Designing a minibinder against a bacterial isochorismatase

A tryptophan in a surface loop is the most distinctive residue of this site on a bacterial isochorismatase. Around it lie other loops, exposed strand residues and a helix carrying both acidic and nonpolar side chains. The binder is a helical protein of 93 residues. All structures and outcomes here come from computation, and none from experiment.

Target sequence: MPIPPIRPYEIPDPADLPPRRDGWSTDPQRSILLIHDMQSYFVDAFEGAPLPDVVANIRAIRDTCDRLSIPTVYSAQPPRQDPEVRGLLTERWGTGIATDDEAAIVAPLAPRPDDLHTVKWRYSAFVRSDLGQTMQELGRDHLIITGIYAHIGCMLTAADAFMRDIRPFLVSDAVADFSAAEHRHTVKYVNEACGAALTTAELLKDLGGTTVDPAC

Starting binder: SALEREVALLYHQLKSLMKPIMTALGLGDQIYDAQERLRQLGTYEAKAEAIARFVARAAREHPDNPRVQELAEAFFATYAKFQEADERFERSQ

Structure prediction before any mutation:
Amino acid sequence: MPIPPIRPYEIPDPADLPPRRDGWSTDPQRSILLIHDMQSYFVDAFEGAPLPDVVANIRAIRDTCDRLSIPTVYSAQPPRQDPEVRGLLTERWGTGIATDDEAAIVAPLAPRPDDLHTVKWRYSAFVRSDLGQTMQELGRDHLIITGIYAHIGCMLTAADAFMRDIRPFLVSDAVADFSAAEHRHTVKYVNEACGAALTTAELLKDLGGTTVDPAC
Amino acid sequence: SALEREVALLYHQLKSLMKPIMTALGLGDQIYDAQERLRQLGTYEAKAEAIARFVARAAREHPDNPRVQELAEAFFATYAKFQEADERFERSQ
Repeated sequence: MPIPPIRPYEIPDPADLPPRRDGWSTDPQRSILLIHDMQSYFVDAFEGAPLPDVVANIRAIRDTCDRLSIPTVYSAQPPRQDPEVRGLLTERWGTGIATDDEAAIVAPLAPRPDDLHTVKWRYSAFVRSDLGQTMQELGRDHLIITGIYAHIGCMLTAADAFMRDIRPFLVSDAVADFSAAEHRHTVKYVNEACGAALTTAELLKDLGGTTVDPAC
Repeated sequence: SALEREVALLYHQLKSLMKPIMTALGLGDQIYDAQERLRQLGTYEAKAEAIARFVARAAREHPDNPRVQELAEAFFATYAKFQEADERFERSQ
């Protein structure tokens, strides 16, 4: 079954969402930013809101991460996957991305030469990828999760991070999903089971509150 | 150590540039296996050199592919930074 068209919805109001887990805040020295599967193929399913706001929030987060020397990693599914390698995803979603243009990260979030990349093969960005090893080798065990789709790849990546003793921070207004209900489900699941879900504003405050002044 | 983490970051930036080059050459389905083969090498220097040989060959064999040429240029700019950082790290040992 292909990805359905995603009708516009409003990002769930933070007042209607569970609060993040007490005592969980991000540390710039331990963090990596994940921009998860923001490829044209997946983004083009959105008919409008909340995607423009989500993209703007991801940009704001990336800009702050750059100022704090927090690496950015992009996950992306390859085009023209062999059905044998793609496995059960073909039965659920069809054959996937067909072209290099469809596989490209959307222009507002275009990767820079210094950005990191990991190949997305399964729902969790850690499965069959170098993400876990990369984080270990960089000495970073906080994962800031942004992108699409919230209740699938984003949520399952958060759960997988937790099982690896990596603290996931899912940014509730920098993810998007098929519906408001699935979006709310993701926030609830992450806060209750495996990590912290927080807004862009809360994340930027956490990162700013732990900033060490540069020597001048 | 901060030097070791700097070398690791630059290495992972070099490895990250291998993916779009392989994609531009129609080798996207081999990226994971290539990354697994790189893990078998012992040092960041050996891994980065193996990638550099692949990128140099890709650029040489595809002179009319502007995407490959652009990515190779970015790769070798980062490779120079990696070599400088790796040398500093080795001196610190």

At the start, the binder's first helix lies against the target's D114, L116 and H117 and its helical residues D130, T134, E137 and L138. The second helix reaches the target's V119 and the tryptophan, W121. Each variant is built on and compared with the best design so far, called the reference. Replacements always refer to the binder.

1. What follows from making A8->Y and T78->S together? The binder's A8, in helix 1, only grazes the target's E137 and L138, while its T78, in helix 4, grazes the target's D114. Result: The pair is predicted to be very harmful, and the reference stays. The variant cannot be placed on the target with confidence. A rigid aromatic ring may crowd the target's helix, but the two replacements are not tested apart, so neither can take the blame.

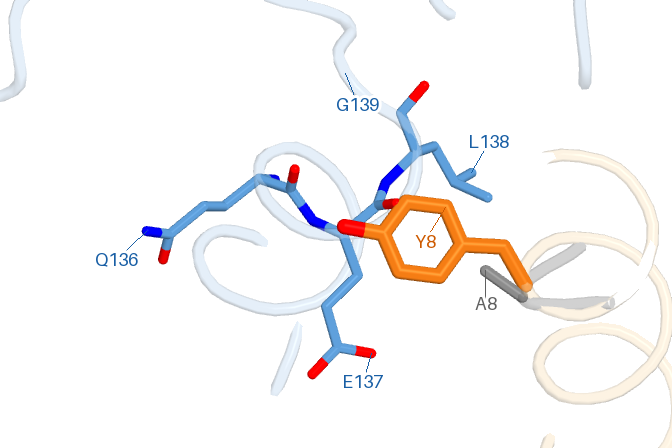
A8->Y laid onto the reference pose near the target's E137 and L138, with the old side chain gray, the new one orange and target residues blue. Each close-up shows one of several predicted models, with close polar atoms joined by dashes; some don't hold up in repeat predictions, and the text doesn't count them.

2. How does A8->M fare, putting a long, flexible side chain where alanine brushes the target's E137 and L138? Result: It is predicted to be very helpful, and this variant becomes the reference. M8 itself still makes only glancing contact. Elsewhere, the binder's H12 now packs against the target's L138 while R5 lets go of it, Q35 meets the target's D130, and D29 comes near the similarly charged D82 of the target. The binder may sit a little differently, but these contacts do not clearly explain so large a gain.

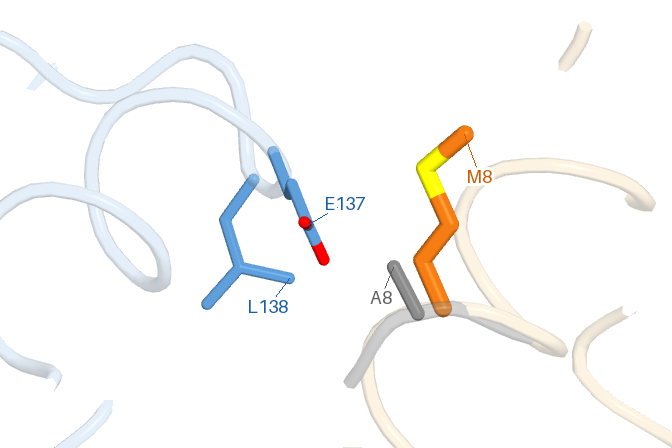
A8->M beside the target's E137 and L138.

3. Does A46->E matter, at a helix 3 position with no lasting contact with the target? Result: The replacement is predicted to be harmless but no better, so it is not kept. E46 makes no stable contact either, and its charge is probably too distant to affect the interface.

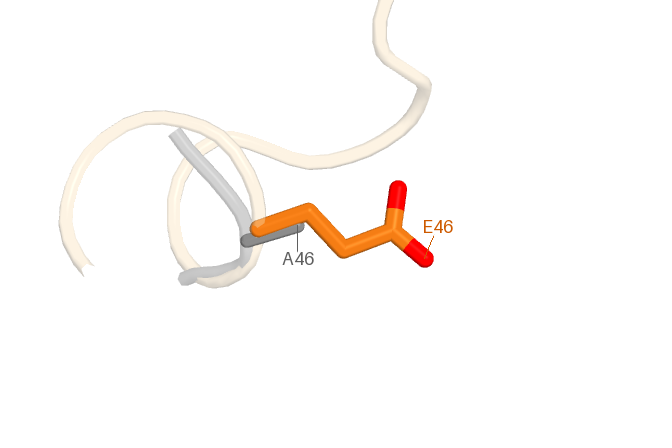
A46->E, with no target residue close enough to be drawn.

4. What does H12->F do? The histidine, in helix 1, rests against the target's T134 and L138 and forms a hydrogen bond with its E137. Result: A very harmful change is predicted, leaving the reference in place. No reliable binding pose emerges. Phenylalanine keeps a flat ring but lacks the nitrogens that let histidine form hydrogen bonds, so this spot probably needs polarity as well as shape.

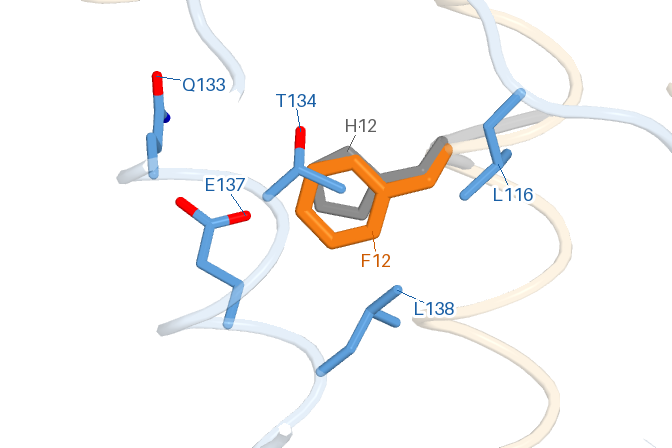
H12->F laid onto the reference pose near the target's T134, E137 and L138.

5. What about Q13->P, at the next position along? The glutamine forms a hydrogen bond to the backbone of the target's D114 and lies against both D114 and L116. Result: Proline is predicted to be very harmful here and is dropped. The model finds no convincing placement for the variant. Proline cannot supply the side-chain hydrogen bond, and having no backbone NH, it may also bend helix 1 in the middle of its binding face.

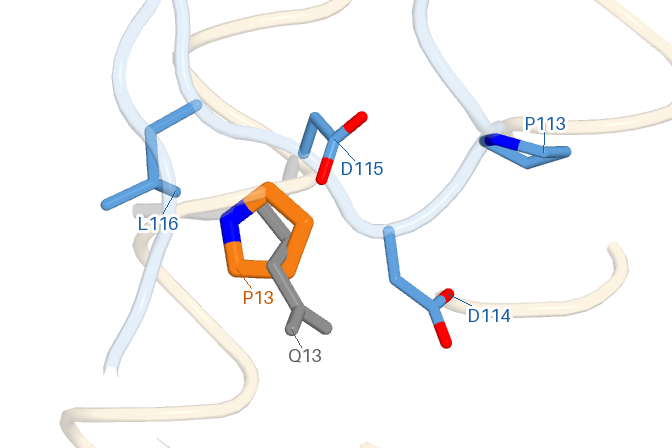
Q13->P laid onto the reference pose near the target's D114 and L116.

6. What happens when H12->F is combined with I31->V? H12 contacts the target's T134, E137 and L138, and I31, in helix 2, packs against its V119. Result: This pair is predicted to be very harmful, and the reference is unchanged. Again there is no trustworthy pose. H12->F does the same alone, so this variant says little about valine except that it offers no rescue.

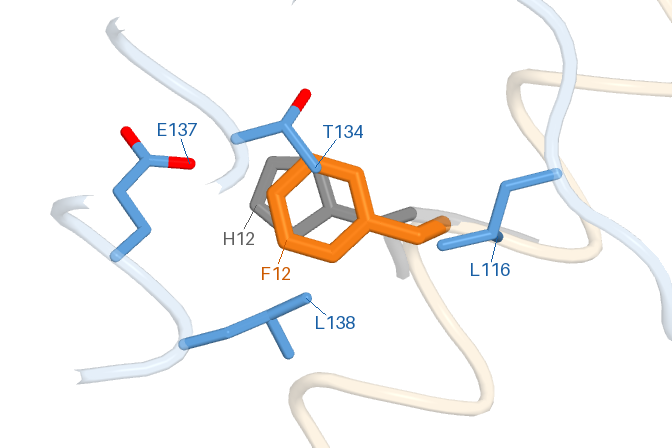
H12->F with the target's L116, T134, E137 and L138.

7. How does T23->I change things, where a threonine late in helix 1 rests on the target's P79? Result: The replacement is predicted to be helpful, giving a new reference that carries M8 and I23. The isoleucine contacts both P78 and P79 of the target. Proline rings offer a nonpolar surface, which a hydrocarbon side chain probably covers better than one bearing a hydroxyl group.

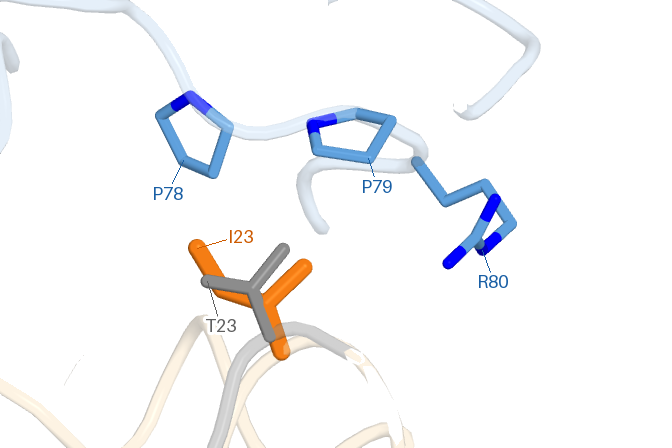
T23->I beside the target's P78, P79 and R80.

8. What comes of M8->A together with P20->L? M8 lightly touches the target's E137 and L138, and P20, in helix 1, has no persistent target contact. Result: Together they are predicted to be helpful, and the reference now has A8, L20 and I23. L20 packs against the target's H117, while A8 keeps the light contacts of methionine. The binder's L9 gains contact with the target's P71, whereas H12 loses packing on the target's L138 and K19 on its V119. Leucine may add useful surface and make the helix more regular than proline allows, although its share is not isolated. Methionine, despite its earlier benefit, is not needed for this design to come out ahead.

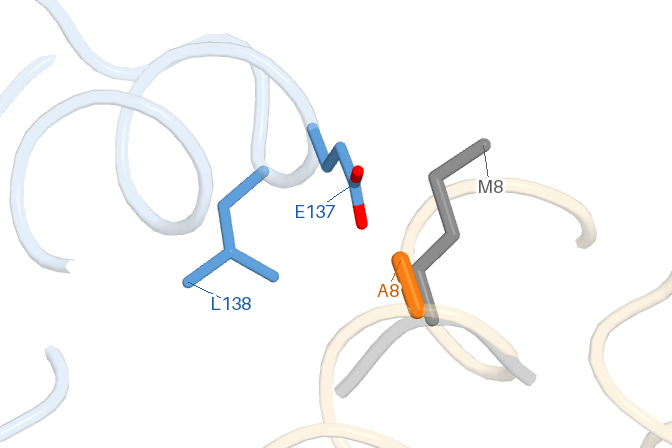
M8->A beside the target's E137 and L138.

9. What does I31->V do by itself, shortening the side chain that lies on the target's V119? Result: It is predicted to be harmless, with no gain, and I31 stays. Valine still reaches V119, which suggests that either branched nonpolar residue serves. The binder's K15 stops packing against the target's D130, and I23 against its P79, at no evident cost.

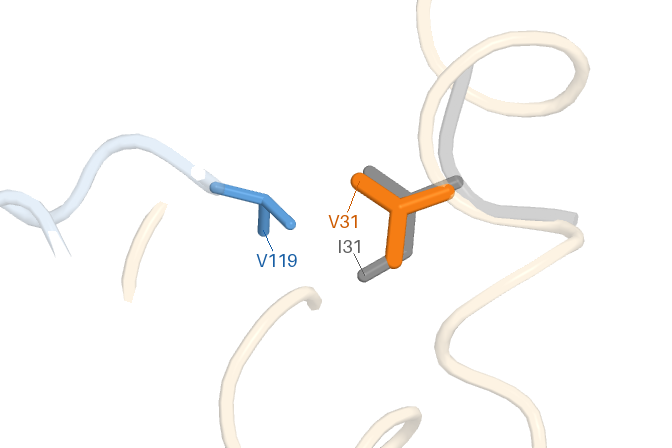
I31->V beside the target's V119.

10. How do D29->A and R39->E fare together in helix 2? D29 packs against the target's D82 and V85 and forms a hydrogen bond to the backbone of D82, despite their like charges. R39 forms a hydrogen bond with the target's Q133. Result: The combination is predicted to be harmless overall, and neither replacement is carried forward. A29 only skims the target's V85 and W121. E39 packs and hydrogen-bonds with Q133 but sits near the target's acidic E137. The K15 and I23 contacts lost in the previous variant go here too. One repulsion is traded for another, so the effects may cancel, or each may simply be small.

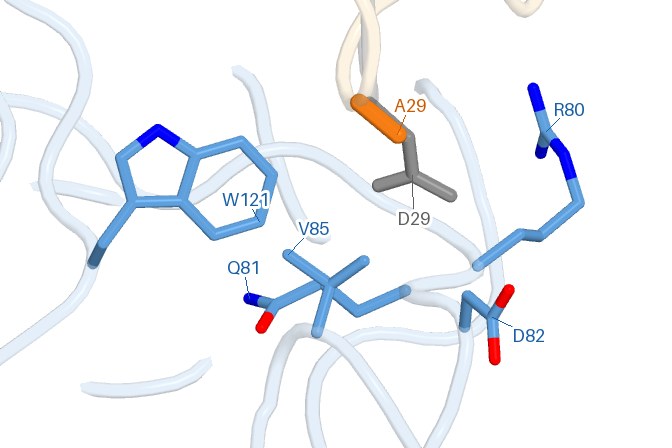
D29->A near the target's D82, V85 and W121.

11. What does R39->F do to a design in which the arginine forms a hydrogen bond with the target's Q133? Result: The prediction is a harmless, neutral change, so arginine remains. The phenyl ring rests against Q133 without a hydrogen bond. Either packing compensates or the bond contributes little.

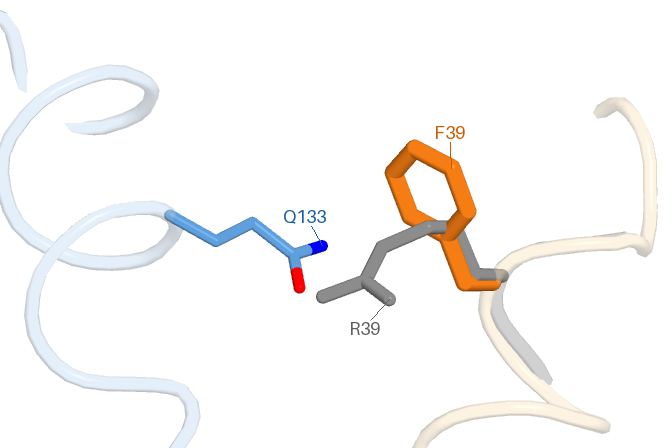
R39->F beside the target's Q133.

12. What is the effect of S16->D? This helix 1 serine sits against the target's L116 and H117 and forms a hydrogen bond to the backbone of H117. Result: Aspartate is predicted to be harmful and is not kept. D16 preserves those contacts but brings a negative charge near the target's D130, and the binder's Q13 loses its packing on L116. Repulsion is a likely cause, perhaps along with the cost of stripping water from a carboxylate.

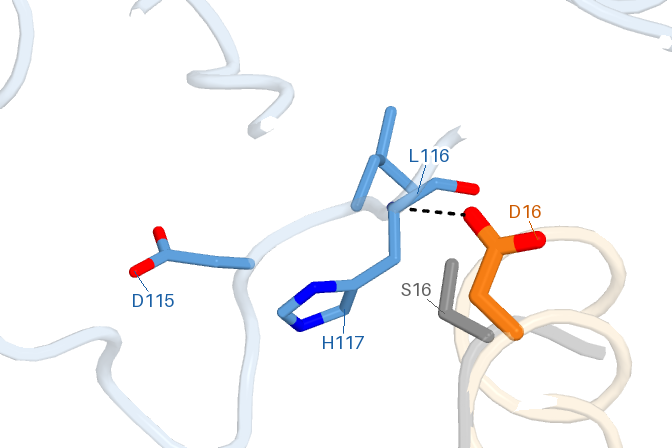
S16->D beside the target's D115, L116 and H117.

13. How does I23->V compare, at the position covering the target's P78 and P79? Result: Valine is predicted to be harmless without improving on the reference, which keeps I23. V23 touches P78 but not P79, while the binder's K15 and D29 lose packing on the target's D130 and D82, respectively. Since threonine is about the size of valine, nonpolar character may matter more here than reach.

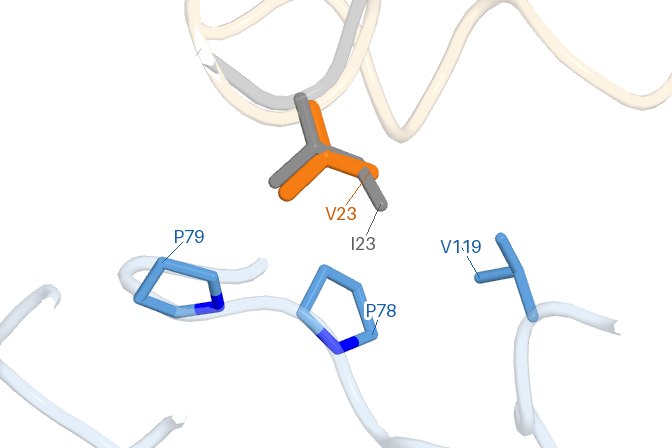
I23->V near the target's P78, P79 and V119.

14. Does Q35->N make a difference, shortening a helix 2 amide that lies against the target's D130? Result: Predicted binding is about level, making the replacement harmless, and Q35 is retained. Asparagine maintains the contact, so the exact length seems unimportant.

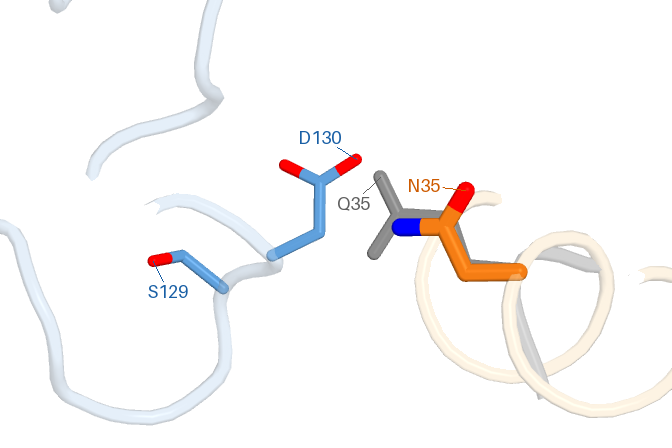
Q35->N beside the target's S129 and D130.

15. What happens with R39->L, which puts an aliphatic side chain in place of the hydrogen-bond partner of the target's Q133? Result: Leucine is predicted to be harmless, and the reference stands. L39 hardly reaches Q133, which suggests that neither the hydrogen bond nor close packing here contributes much.

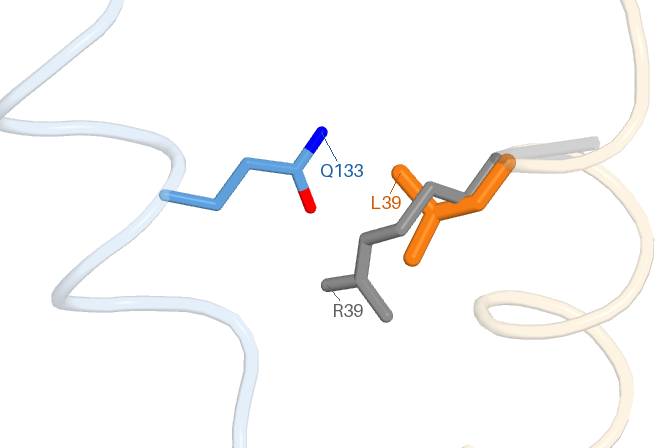
R39->L beside the target's Q133.

16. And how does R39->Y fare, offering a ring with a hydroxyl group where arginine bonds to the target's Q133? Result: This too is predicted to be harmless, with no advantage, and is not adopted. Tyrosine lies against Q133 as phenylalanine does, again pointing to a tolerant position.

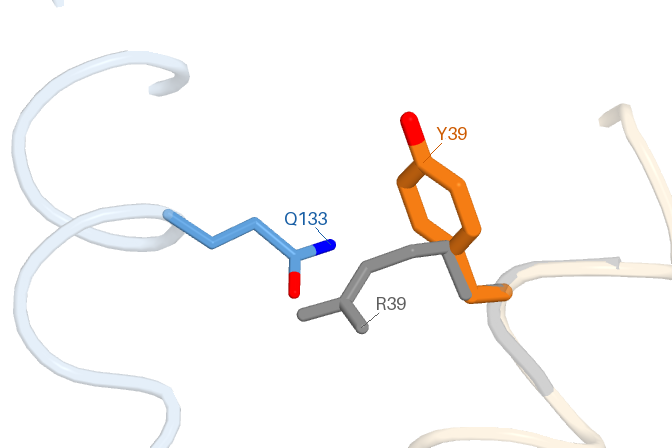
R39->Y beside the target's Q133.

The best design overall is variant 8, which differs from the start only by P20->L and T23->I. Its interface is modelled with confidence, and its predicted binding is far better than that of the starting design.

Final binder: SALEREVALLYHQLKSLMKLIMIALGLGDQIYDAQERLRQLGTYEAKAEAIARFVARAAREHPDNPRVQELAEAFFATYAKFQEADERFERSQ

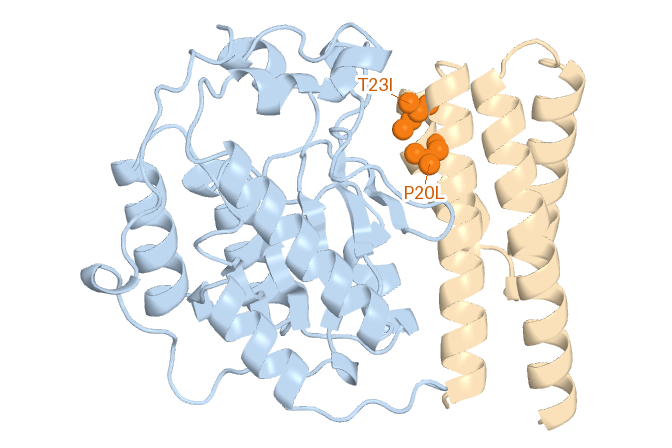
The whole final complex, with the target pale blue, the binder pale orange and the side chains that differ from the start as orange spheres.

What does this target want from a binder? The predictions favor an unbroken first helix that combines polar and nonpolar contacts. They favor histidine at binder position 12, hydrogen-bonded to the target's T134 and E137, glutamine at 13 for the backbone of D114, and a small, uncharged serine at 16 for the backbone of H117. In the final model, the binder's K15 and K19 form salt bridges with the target's D130, and L9 covers its P71, L116 and L138, although these positions are not varied.

Nonpolar side chains are favored at binder position 23, against the target's proline pair, and leucine at 20, against H117, belongs to the best combination. Isoleucine or valine suits position 31, alanine suffices at 8 alongside L20 and I23, and positions 35, 39 and 46 accept the replacements tried. The predictions argue against phenylalanine at 12, proline at 13, an acidic residue at 16 near the target's D130, and the pairing of tyrosine at 8 with serine at 78.